Scientist: The target is a YdhG-like domain-containing protein from Alphaproteobacteria: MSDKVDAYIAALDGWQADTARLLRQEIAAAGDLAEDFKWGHPIWSAGGAVCLFKSFKSHMTFAFWRGAQLTDLDPRLEPGGSFNMAAIKLTGPDQITSNEVGRLVAAAIALNREHGDPMKTARA

The starting minibinder is: RRRIRRILRELYRAIIRHPEAFFYFLFGSPEDEGERPARRRIRRLFRRLRRLGVSGNEALRLLFDEQDELERELAQ

In silico complex, binder last:
């Protein structure tokens, strides 16, 4: 467990702190993931990049490197920006469950097992 | 290539100075007007790497895998 992730979560308040703790706990429970702190954010990997989250002033974003391939599991995943990533925007308490987190993370791990690290250009 | 590495250092510096702009670049944030110059610089640096044959995903991987080395290089 990363001391920098500890500090990141400790700086959060209210529903964002509760959500961050749930995300961290359920991500760790979903498989054998490495927890890191990169680019100022908590990040998780297993056979390659899996997910990250970021707290903003009034919302949180839970993002997946393979998120465009997980939209059937959770339609809240919004592809956007400059890559095939997708993210769920959380705007208040109780908007994501332990089961939803576990299912998404397990599916992302499975995709990495099948296709490799999404940050390596494995698909044309 | 030394040119690619120089751009990666510039990109990493922009990211640590403006982490919210980087996040908005990755995932979009239509409601946040802040950090526009930093987002434009980050986008431009990724485009420069792409023109040199480094895809966006390769650049992200290098930034992830070599964060400690890049940090040390910037400290020198």

Colleague: Every structure and binding outcome here is predicted, not measured.

Scientist: Does the L60I/Q67D/Q76D variant of the binder enhance binding?

Colleague: No, predicted binding is essentially unaltered. Ile60 keeps target Phe83 and adds Trp39. Asp67 trades a hydrogen bond to the target's Trp39 backbone for a salt bridge with Lys38, while position 76 makes no lasting contact. The starting design remains the incumbent.

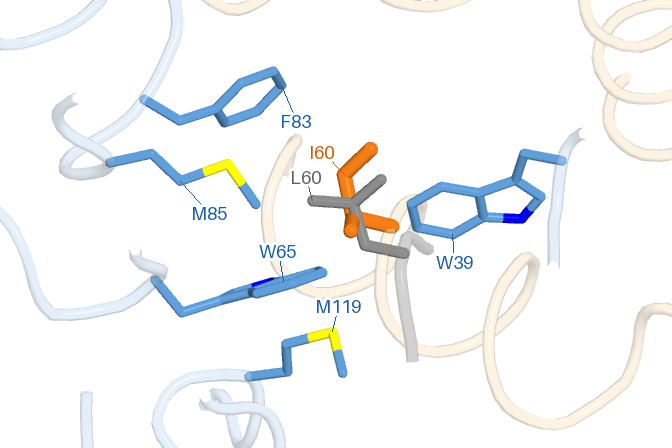
L60I near target Trp39 and Phe83, with the old side chain gray, the new one orange and target residues blue. Each close-up shows one of several predicted models, with close polar atoms joined by dashes; the description keeps to bonds found in a majority of the models.

Scientist: Should I expect N57L to leave binding intact, or change it?

Colleague: Leave it intact, by prediction. Leu57, on helix 4, keeps target Met119 and adds Phe83, but binder Phe25 loses that same ring, perhaps cancelling the gain.

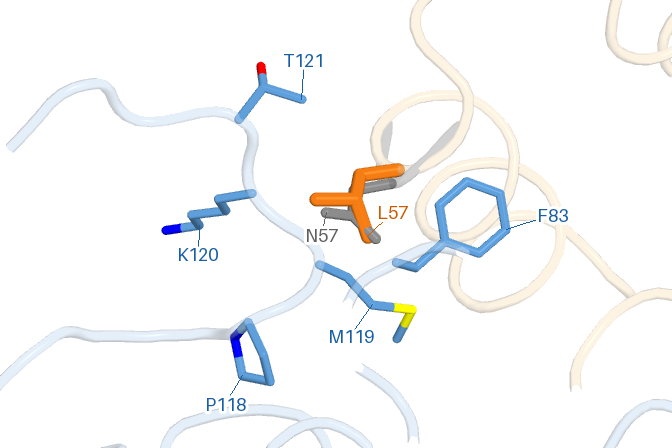
N57L beside target Phe83 and Met119.

Scientist: Is binding lower or higher after F25Y?

Colleague: Neither; it is computed to be essentially the same. Phe25 rests against target Ser82 and Phe83, whereas tyrosine only grazes that loop. The looser fit apparently costs little.

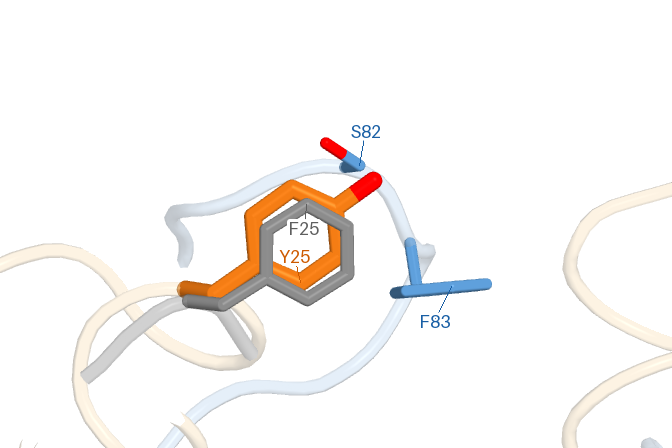
F25Y beside target Ser82 and Phe83.

Scientist: Does the binder bind better with F25Y/G56P/F64W?

Colleague: No, about the same in the predictions. Tyr25 keeps target Ser82 and Phe83, Pro56 settles against Phe83, and the larger Trp64 additionally reaches target Ser45, Ala49 and Trp65. The contacts don't explain why this brings no gain.

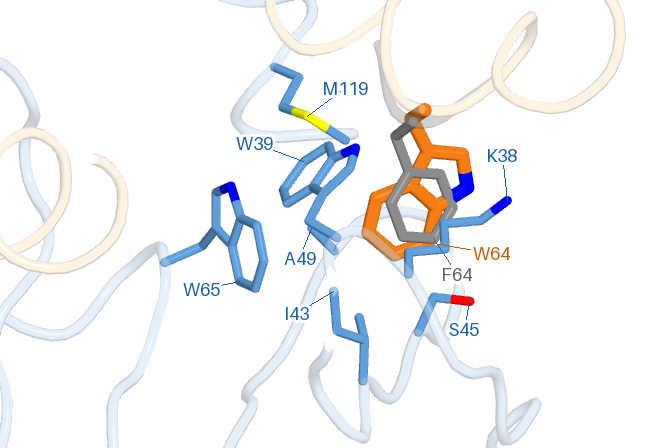
F64W among target Trp39, Ser45, Ala49 and Trp65.

Scientist: If F23E/N57L/F64W went in, would the complex be more or less stable?

Colleague: Far more stable, as modelled, and this becomes the incumbent. On helix 2, Glu23 gives up phenylalanine's packing against target His41, Leu52 and Lys54 but hydrogen-bonds to His59 and Thr61. Leu57 meets target Phe83 and Thr121, and Trp64 again spreads to Ser45, Ala49 and Trp65. A carboxylate plausibly suits those polar partners, but F23E is not tested alone, and the edits may depend on one another.

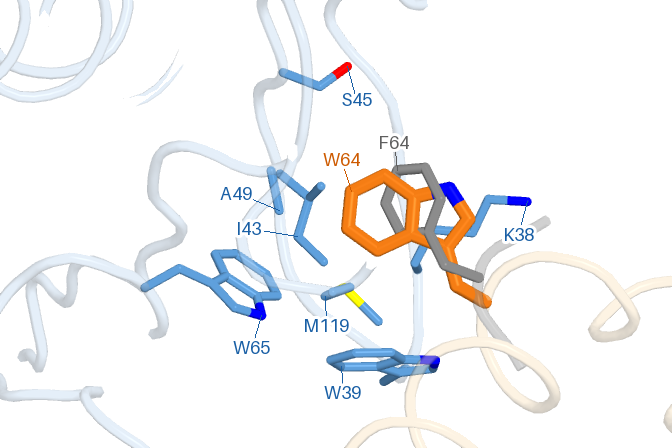
F64W among target Trp39, Ile43, Trp65 and Met119.

Scientist: Does Q67Y enhance the new incumbent's binding?

Colleague: No, it reduces predicted binding. Gln67 hydrogen-bonds to the backbone of target Trp39. Tyrosine lies against Lys38 and Trp39 without that bond, which probably accounts for the loss.

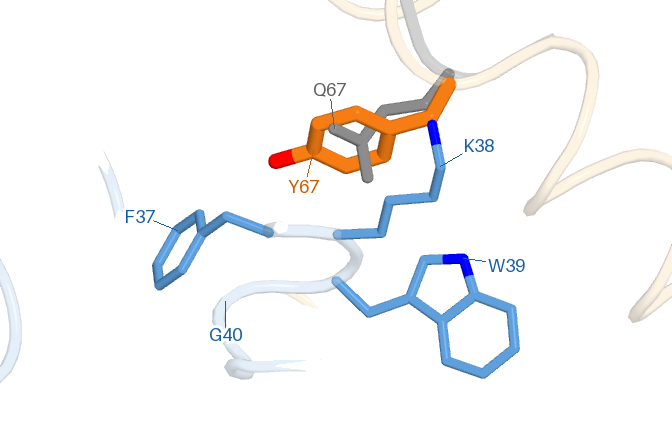
Q67Y beside target Lys38 and Trp39.

Scientist: Should I expect P19M/L57D/D65S to leave binding intact, or change it?

Colleague: Expect a change for the worse. Position 19 leaves target Lys54 and Phe56 for Trp39, Asp57 hydrogen-bonds to the target's Asn84 backbone, and Ser65 brushes target Met119 and Thr121. The whole binder also shifts, and no single edit can be blamed.

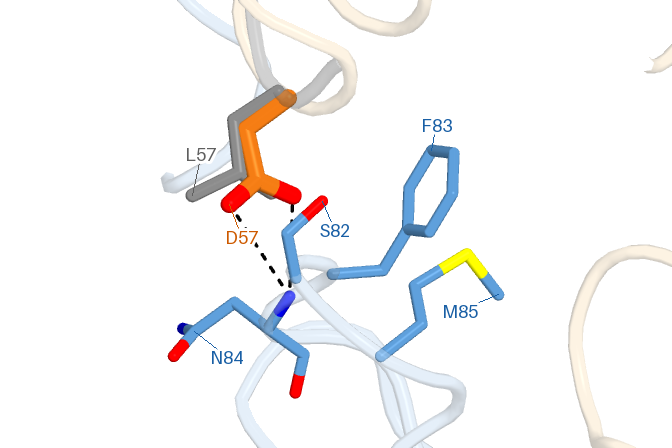
L57D near target Phe83 and Asn84, with the old binder overlaid on the new pose.

Scientist: Is binding lower or higher after L26N?

Colleague: Far lower, by prediction. Leu26 lies against target Phe83 and forms a backbone hydrogen bond with Ser82. Asn26 holds neither, and the binder repositions. The hydrophobic side chain probably helps seat this segment against the target's loop.

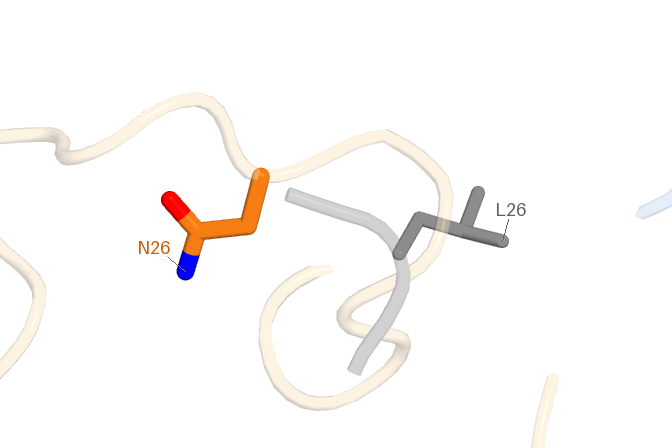
L26N, with the old binder overlaid on the new pose and no target residue near enough to draw.

Scientist: Does the binder bind better with Y12V?

Colleague: No, it is predicted to bind far worse. Tyr12, on helix 1, only skims target Trp39, and valine makes no lasting contact. That hardly explains so large a drop; the ring may support the binder's own fold.

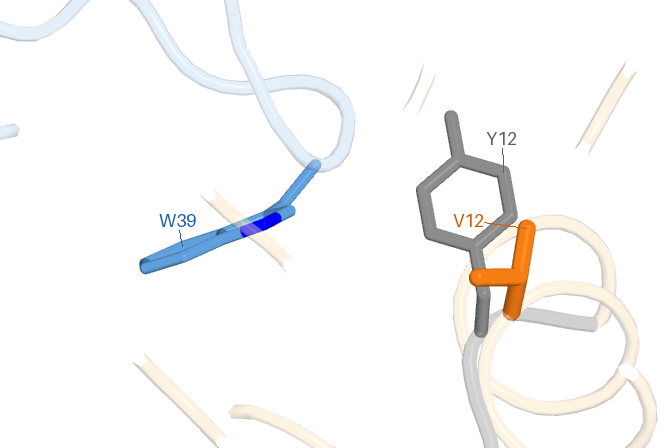
Y12V near target Trp39.

Scientist: With L57I, would the complex be more or less stable?

Colleague: About equally stable, as modelled, so Leu57 stays. Isoleucine keeps target Phe83 and exchanges Thr121 for Met119, suggesting that either hydrophobic shape fits.

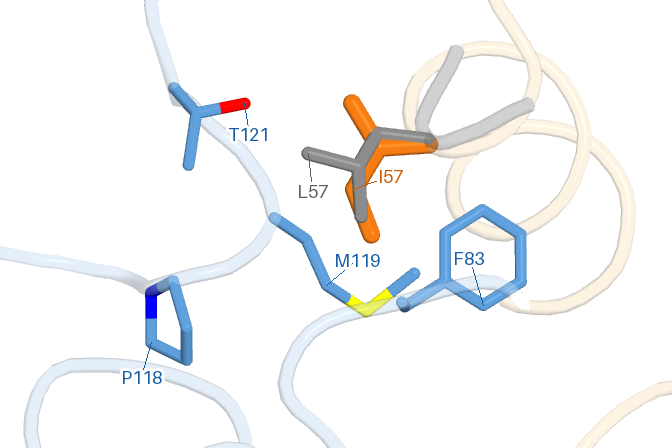
L57I among target Phe83, Met119 and Thr121.

Scientist: Does the E23F/F25Y/E58Q variant enhance binding?

Colleague: No, it greatly reduces predicted binding. Phe23 regains its original packing but loses the hydrogen bonds to target His59 and Thr61. Tyr25 loses target Phe83, and position 58 stays disengaged. Since F25Y alone is neutral in the starting design, losing Glu23 is the likeliest cause, though it is not isolated.

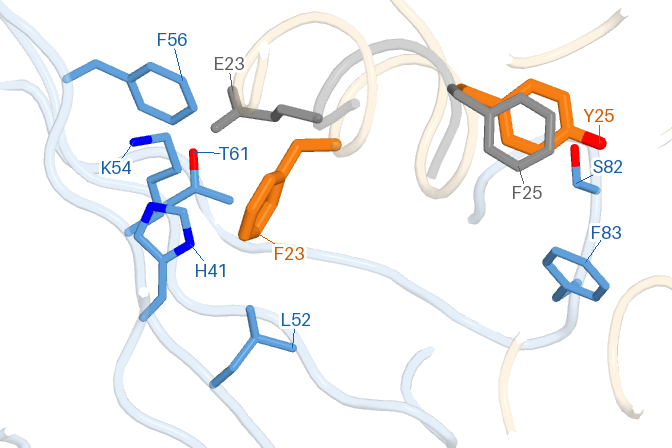
E23F/F25Y near target His41, Phe56, Thr61 and Phe83.

Scientist: Should I expect F25N/W64F/D65Y to leave binding intact, or change it?

Colleague: Expect a large change for the worse. Asn25 lets go of target Ser82 and Phe83, and Phe64 no longer reaches target Ser45 or Ala49. Tyr65 gains a hydrogen bond to target Asp117, apparently too little to offset the lost aromatic packing.

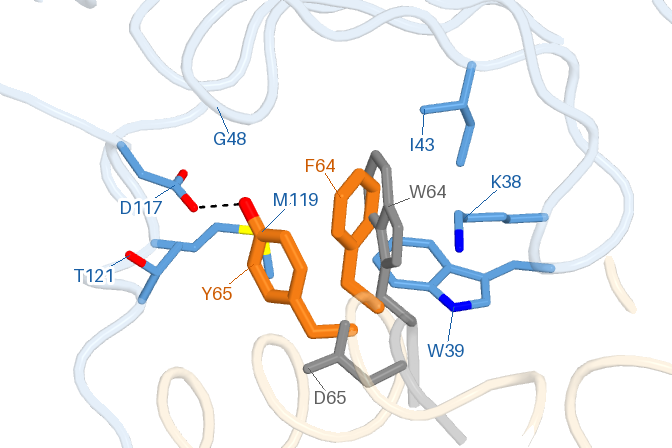
W64F/D65Y near target Trp39, Ile43, Asp117 and Met119.

Scientist: Is binding lower or higher after G56P?

Colleague: Higher, by prediction, making this the incumbent. Gly56 scarcely reaches target Phe83, whereas proline's ring sits against it and may also stiffen the binder's backbone. Binder Glu23 meanwhile switches a hydrogen bond from target His59 to His41. G56P also appears in the neutral F25Y/G56P/F64W variant, so its benefit may depend on its neighbours.

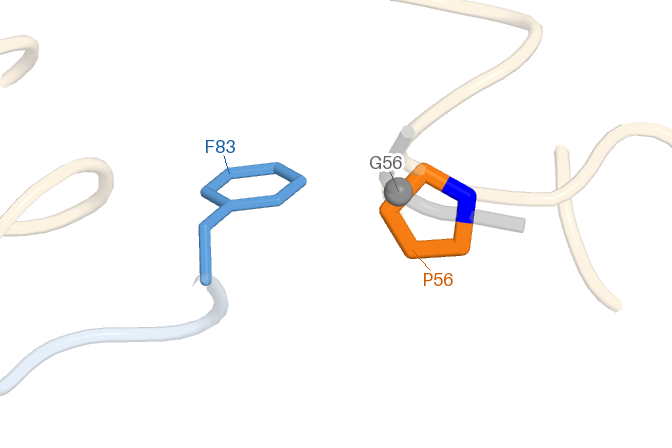
G56P beside target Phe83.

Scientist: Does this incumbent bind better with Q67Y?

Colleague: No, far worse in the predictions. Gln67 here hydrogen-bonds to the backbone of both target Phe37 and Trp39, and tyrosine offers only packing. A new salt bridge from binder Glu71 to target Lys4 doesn't rescue it. Again, the polar contacts at 67 seem to matter more than bulk.

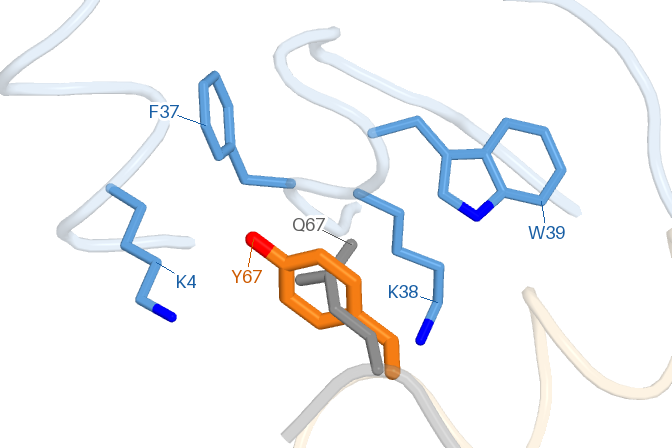
Q67Y near target Lys4, Phe37, Lys38 and Trp39.

Scientist: If E20R/E23D/L60I went in, would the complex be more or less stable?

Colleague: Far less stable, as computed. Arg20 and Ile60 keep their predecessors' contacts. Asp23 still bonds to target His41 but loses Thr61. Being one carbon shorter than glutamate, it may be unable to span both, though the other edits could contribute.

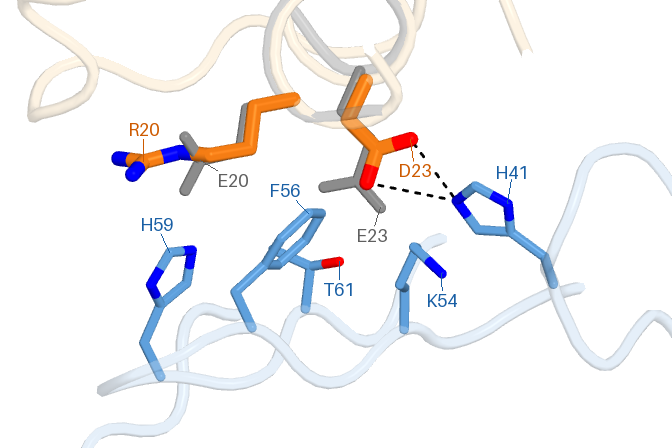
E20R/E23D near target His41, Phe56 and Thr61.

Scientist: Does the P19L variant enhance binding?

Colleague: No, it reduces predicted binding. Leucine keeps proline's contacts with target Lys54 and Phe56, but binder Ile15 and Ile16 both lose target Trp39. Proline's rigid backbone may help position those neighbouring residues of helix 1.

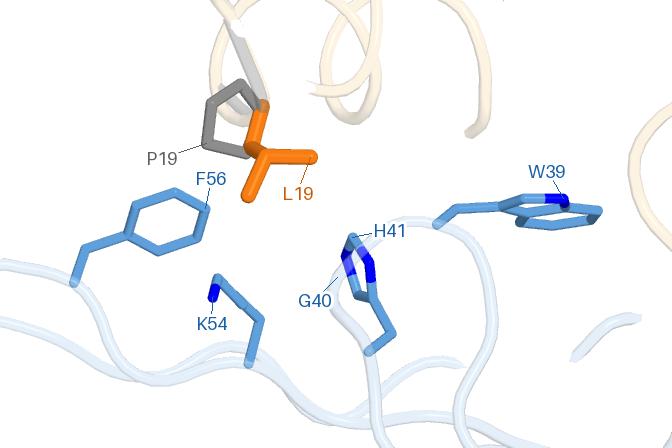
P19L near target Trp39, Lys54 and Phe56.

Scientist: Which design is best overall?

Colleague: The one carrying F23E/G56P/N57L/F64W, predicted to bind far better than the start, with a confidently modelled interface: RRRIRRILRELYRAIIRHPEAFEYFLFGSPEDEGERPARRRIRRLFRRLRRLGVSPLEALRLLWDEQDELERELAQ

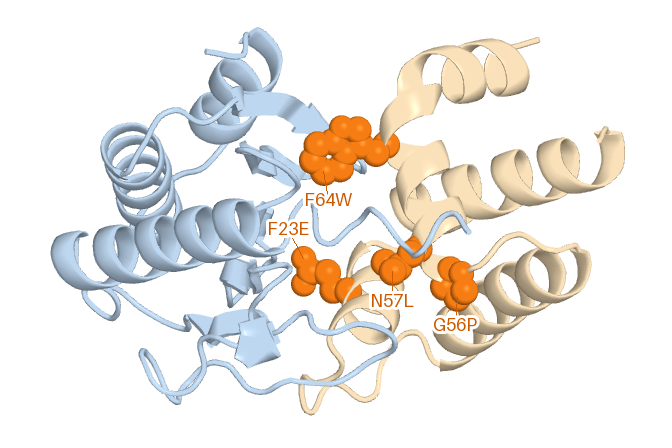
The final complex, with the target pale blue, the binder pale orange and side chains that differ from the start as orange spheres.

Scientist: What does this target want from a binder?

Colleague: The predictions favor hydrophobic cover for two of its aromatic residues. Target Trp39 takes binder Ile15, Ile16, Phe22, Leu60, Leu63 and Trp64, whose large ring extends to target Ser45, Ala49 and Trp65. Target Phe83 takes binder Phe25, Leu26, Pro56, Leu60 and either leucine or isoleucine at 57.

They also favor polar side chains with the right reach: binder Glu23 for target Thr61 and a nearby histidine, and binder Gln67 for the backbone of target Phe37 and Trp39. Binder Tyr12 and Pro19 are worth keeping, possibly as structural support.

They disfavor asparagine at 26 and tyrosine at 67. On the weaker evidence of combined edits, they also disfavor phenylalanine or aspartate at 23, and shrinking the aromatic residues at 25 and 64.